# Minibinder variants against Marinobacter LptE

The target is the LPS-assembly lipoprotein LptE from Marinobacter.

Target sequence: MGKIDVREPEQADYILRLRGFRQDRRASAITVQAAAAEYTLRQTVDMDVLTRDDLPLIAETRLNSSETYRYDETNVLAKQREEEELRQQLYDRLAQQIIFRLAPLTDSRVTQLREQAVKDQEQDTR

Starting binder: SKLTEEVFEAAKKIVEEAKKEGKSKKETLKEAHKEVEKMLEENDAYDPDVLLYLVVRIILLLNQ

In silico complex, binder last:
Amino acid sequence: MGKIDVREPEQADYILRLRGFRQDRRASAITVQAAAAEYTLRQTVDMDVLTRDDLPLIAETRLNSSETYRYDETNVLAKQREEEELRQQLYDRLAQQIIFRLAPLTDSRVTQLREQAVKDQEQDTR
Amino acid sequence: SKLTEEVFEAAKKIVEEAKKEGKSKKETLKEAHKEVEKMLEENDAYDPDVLLYLVVRIILLLNQ
């Protein structure tokens, strides 16, 4: 599993963790001859955010992106390029979802969440 | 890692040059994403979690 660090250099340090990326492709429609007519491509990743001290700022959540595309060309090479571009677009969509989840983390909000997480840990260790 | 930061520095240059040329954000992201993936593969360091992290950083850079 990969672990990734992101730091805001000025006032708050946090670590974005992305783990368990996976992609699957499956037929989602078939022709009368039982050949695939549509495919669905899906990408999934788990994310969370911690302070440098491993205090949770954003609880772990699972993010998905997916798209269905039709088998409507006779040119296999062009179809492979279309799938590769779609794979890249789905990656970009996942990244945009991650950024949306990070947007509420302002310096003051991170400070508040760190303080609450410390309090929660102190209560649990009694 | 050192390699991850070297790869991101290459992506930053692509973004900076694209801004000077007035390229769209969409076109710039497509180019930078492809280059980062290629560099990871060439260095036998491809990891889809690392790639996704780098794409996040590129999009943040484009939005500055």

All structures and effects on binding are a model's predictions, presumably reasonable but not measured.

## K30M and D49N

Binder K30 forms a salt bridge with target E85, while D49 rests against target L18 and R19 and hydrogen-bonds to the F21 backbone. The variant ranks far worse. M30 only grazes target Q88, and N49 contacts I4 and L18 without the hydrogen bond. Either lost polar contact could be responsible.

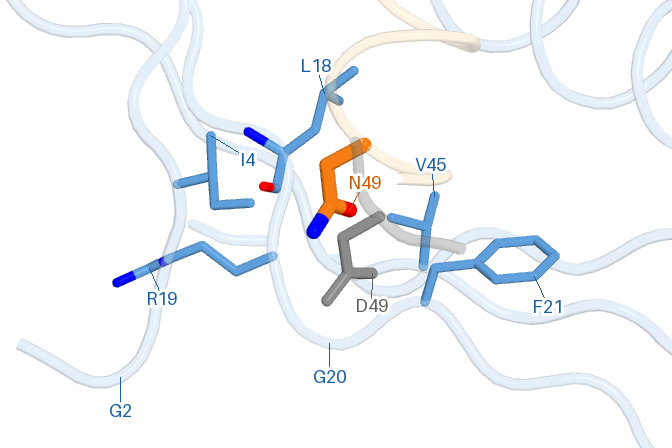
D49N near target L18, R19 and F21, with the old side chain gray, the new one orange and target residues blue. These views use one predicted model apiece and draw its polar contacts as dashes; the description keeps to bonds found in a majority of the models.

## K34R and I59V

Binder K34 brushes target Q88, and I59 lies against A95 and I99. The predicted effect is strongly negative. R34 remains peripheral, V59 keeps only target I99, and binder D49 loses target L18. Thinner packing may contribute, though the two mutations cannot be separated.

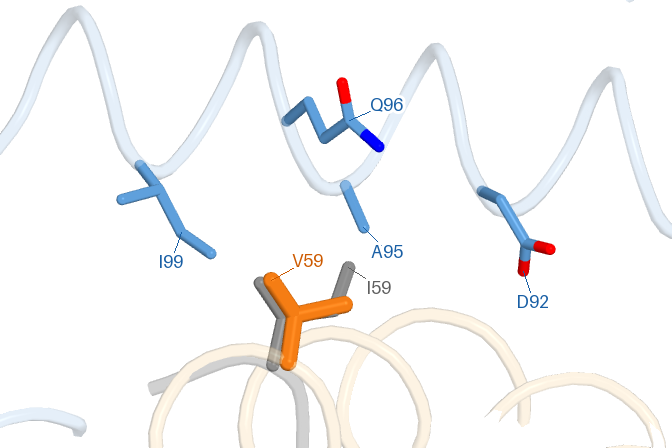
I59V beside target A95 and I99.

## K34R and L52Q

K34R now accompanies a mutation of binder L52, which sits among target L18, V45, Y91, L94, A95 and I98. This variant is predicted to bind much worse, and the model cannot place it reliably. A polar amide in that hydrophobic pocket is a likely cause, although K34R may share the blame.

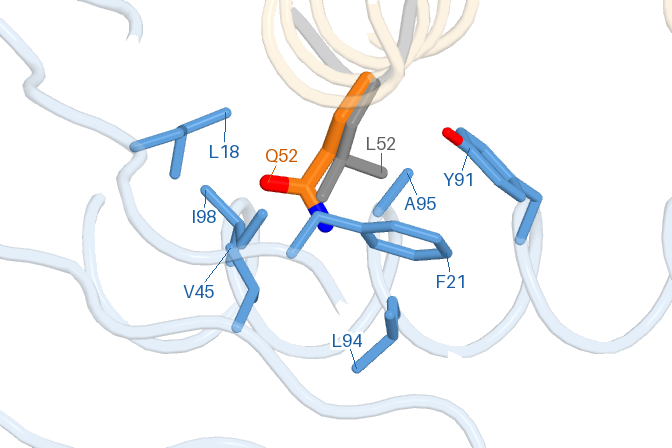
L52Q overlaid on the earlier design's pose, among target L18, V45, Y91 and I98.

## D49I

This mutation removes the binder aspartate that meets target L18, R19 and the F21 backbone. It ranks better and becomes the best design so far. I49 gives up the hydrogen bond but lies against all three residues, and binder K30 gains a backbone hydrogen bond with target Q88. An uncharged side chain probably costs less to bury here.

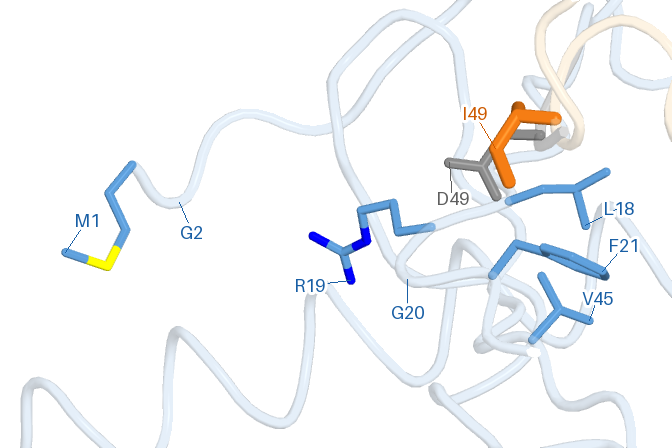
D49I beside target L18, R19 and F21.

## Y53L and I59H

In the best design so far, binder Y53 makes only glancing contact with target L18, and I59 touches A95 and I99. The predicted effect is positive, so both mutations are carried forward. L53 settles against target G2, K3, I4 and L18, while H59 adds Q96. Leucine may fit this strand surface more closely than a rigid ring, but either mutation could supply the gain.

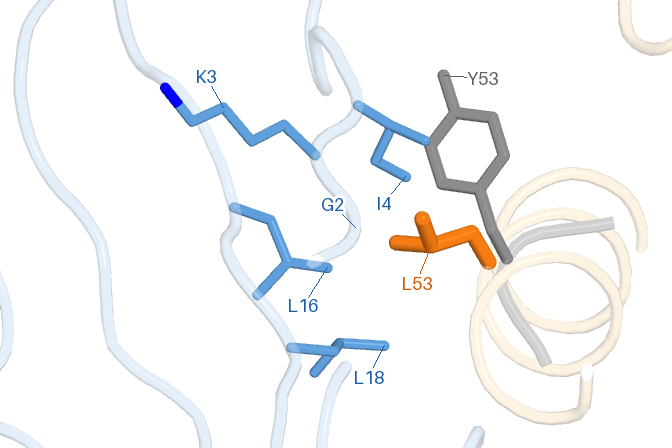
Y53L beside target G2, K3, I4 and L18.

## H33F and L52Y

Binder H33 touches target Q88 and Y91 and hydrogen-bonds to D92; L52 fills the hydrophobic pocket. The pair ranks far below the best design so far. F33 keeps the packing without the hydrogen bond, and Y52 stays in the pocket but loses target A95. Tyrosine may be too bulky or polar there, though its effect is not isolated.

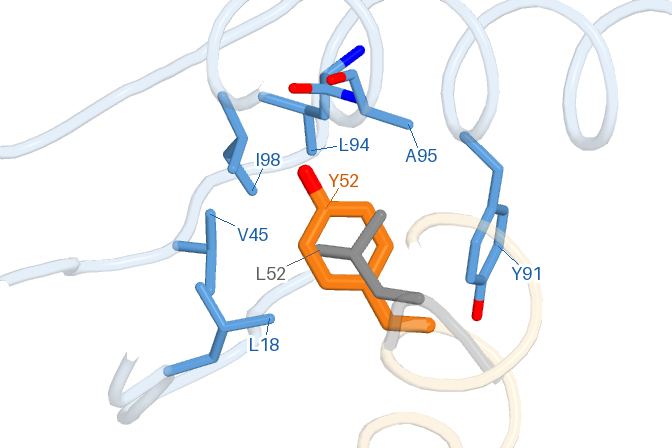
L52Y among target L18, V45, Y91, A95 and I98.

## L52R

Here only the binder's pocket leucine changes. Predicted binding is far worse, with no dependable docked arrangement. Burying a long, charged side chain among nonpolar groups is probably costly, consistent with the glutamine and tyrosine variants.

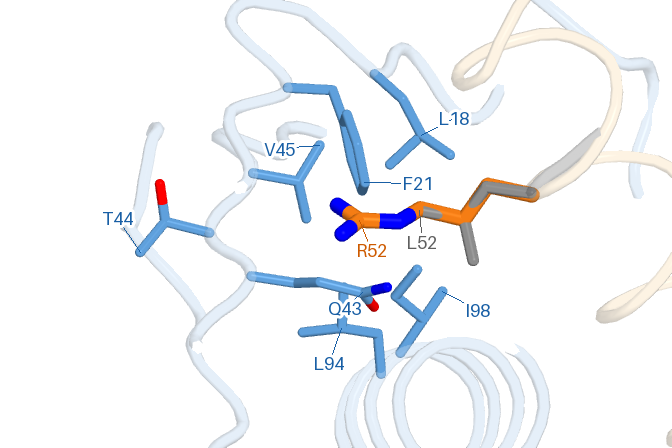
L52R overlaid on the earlier design's pose, near target L18, V45, L94 and I98.

## P48M

Binder P48 leans on target F21. The variant ranks about the same and is not kept. M48 retains that contact, and elsewhere a hydrogen bond to target D92 passes from binder H33 to H59. The larger side chain apparently adds little.

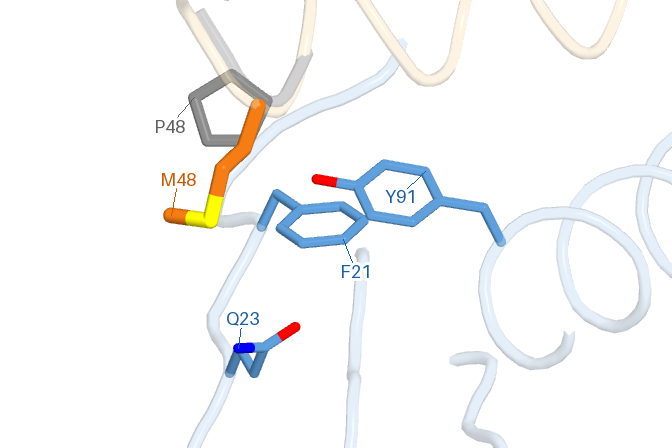
P48M beside target F21, Q23 and Y91.

## K30N and P48Q

By now binder K30 only skims target E85, while P48 still meets F21. The predicted effect is neutral, and neither mutation is kept. N30 lightly touches target Q88, and Q48 stays against F21. Both positions seem to tolerate a polar amide.

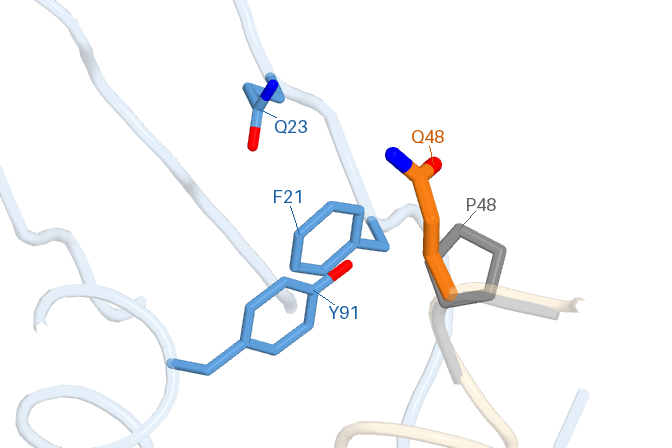
P48Q beside target F21, Q23 and Y91.

## L29A and I49Q

Binder L29 contacts target D92, and I49 covers L18, R19 and F21. Predicted binding is essentially unchanged, so the best design so far stands. A29 and Q49 keep only faint contact with target D92 and F21, respectively. Closer packing of binder V55 against target Y91 and D92 may compensate.

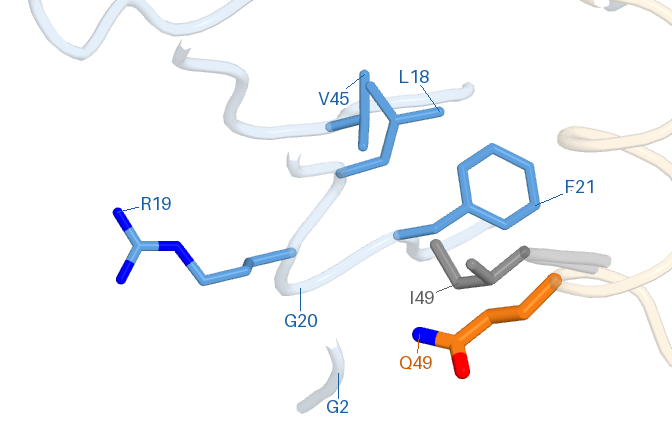
I49Q near target L18, R19 and F21.

## I49L and V55A

Binder I49 lies on target L18, R19 and F21, while V55 lightly touches Y91, D92 and A95. The variant ranks much worse. L49 keeps its neighbors and adds target M1, and A55 meets Y91. Binder L29 loses target D92 and H59 loses A95, but the contacts do not clearly explain so large a drop.

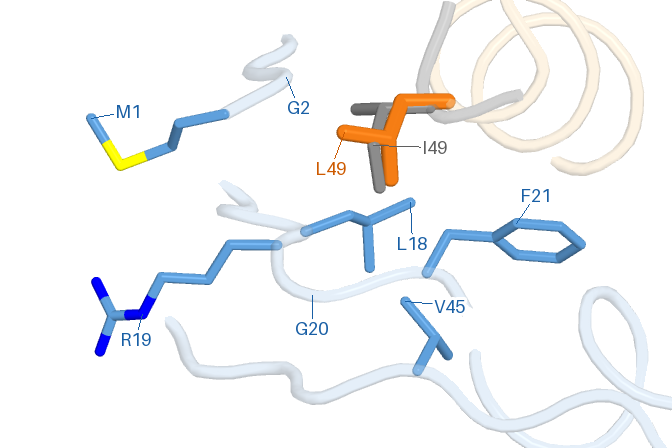
I49L near target M1, L18, R19 and F21.

## L29I and P48V

Binder L29 rests on target D92, and P48 on F21. Together the mutations are predicted to bind worse. I29 draws back from target D92, and V48 adds Y91. Binder L52 loses target A95 and I98, but it also does so in the neutral L29A and I49Q variant, leaving the cause uncertain.

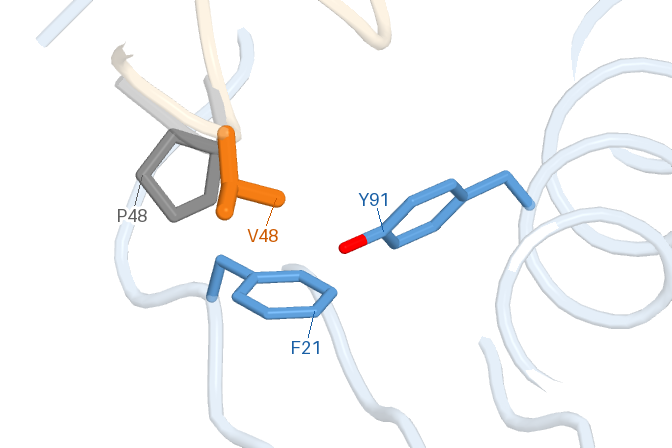
P48V beside target F21 and Y91.

## H33F and I49N

Binder H33 contacts target Q88 and Y91 and hydrogen-bonds to D92, while I49 offers L18, R19 and F21 only a nonpolar surface. The variant ranks better and is the new best design so far. F33 keeps target Q88 and Y91. N49 retains the packing and adds hydrogen bonds to the target's G20 and F21 backbone, which plausibly helps.

Both F33 and N49 appeared earlier in variants that ranked far worse, and N49 then lacked these bonds. Their value seems to depend on the accompanying residues, and neither earns sole credit.

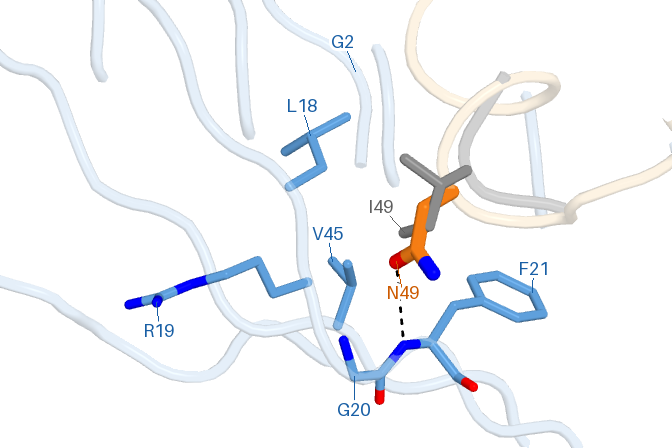
I49N beside target L18, R19, G20 and F21.

## L53M and R57K

Binder L53 spans target G2, K3, I4, L16 and L18, and R57 touches I4. The ranking hardly moves, and the pair is not kept. M53 and K57 reproduce those contacts, probably because each preserves the original chemistry.

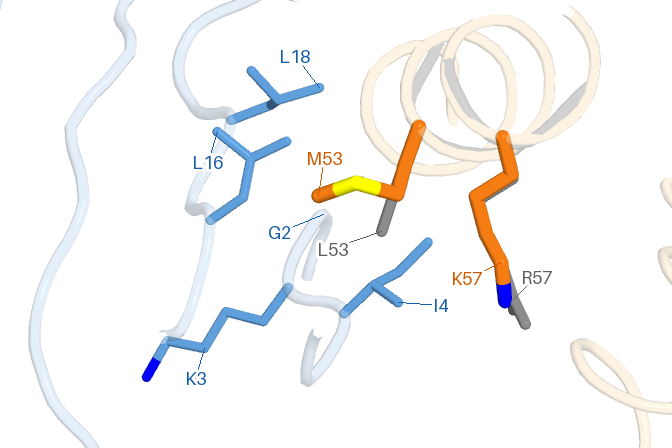
L53M and R57K near target G2, K3, I4, L16 and L18.

## V50P and H59Y

Binder V50 just reaches target G2; H59 hydrogen-bonds to D92 and lies along A95, Q96 and I99. The predicted effect is strongly negative, and the binder's placement becomes uncertain. Proline may distort the binder's third helix, or tyrosine may crowd the target helix.

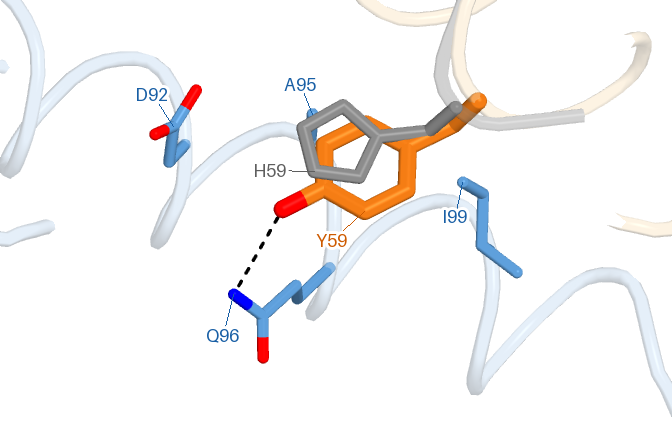
H59Y near target D92, A95, Q96 and I99.

## H59N

This mutation alone replaces the binder histidine that bonds to target D92 and touches A95, Q96 and I99. It ranks about level and is not adopted. N59 keeps the D92 hydrogen bond and the I99 contact, suggesting that these suffice without the ring.

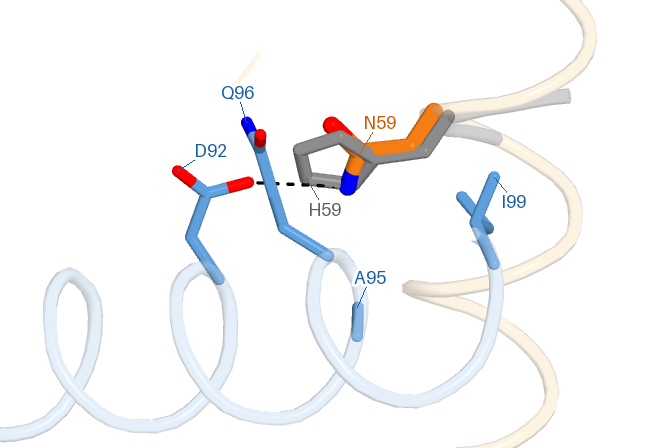
H59N near target D92, A95, Q96 and I99.

## The final design

The best design overall carries H33F, D49N, Y53L and I59H. It ranks far better than the start, with a confidently predicted interface.

Final binder: SKLTEEVFEAAKKIVEEAKKEGKSKKETLKEAFKEVEKMLEENDAYDPNVLLLLVVRIHLLLNQ

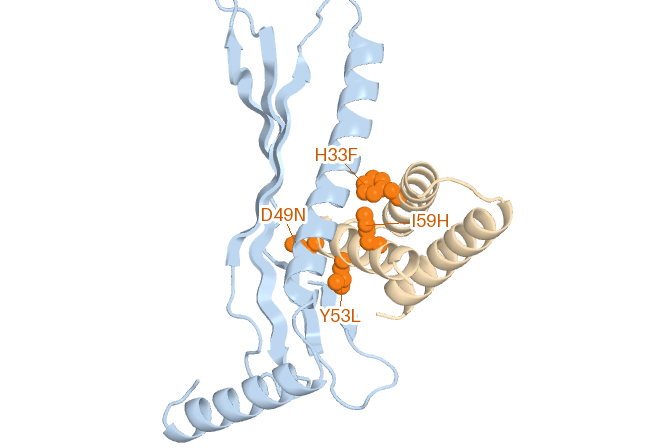
The final complex, with the target pale blue, the binder pale orange and side chains that differ from the start as orange spheres.

## What the predictions favor

The binder's third helix carries most of the interface. The clearest preference is for leucine at binder position 52, in the pocket of target L18, V45, Y91, L94, A95 and I98. Binder L51, V55, V56 and L60 extend this nonpolar face along target Y91, A95, I98 and I99, and F33 from the second helix also meets Y91.

Around that core, the predictions favor leucine or methionine at binder position 53, against the target's strands. Position 49 suits an uncharged residue: isoleucine, or asparagine when it can bond to the target's G20 and F21 backbone. Position 59 accepts histidine or asparagine, both able to bond to target D92. Binder position 48 tolerates methionine and glutamine.

Charged, polar or bulkier replacements for binder L52 are best avoided. K30M, K34R, I49L, V50P, V55A, I59V and H59Y appear only in variants predicted to bind far worse, and L29I and P48V in one that ranks worse, but none was tried alone.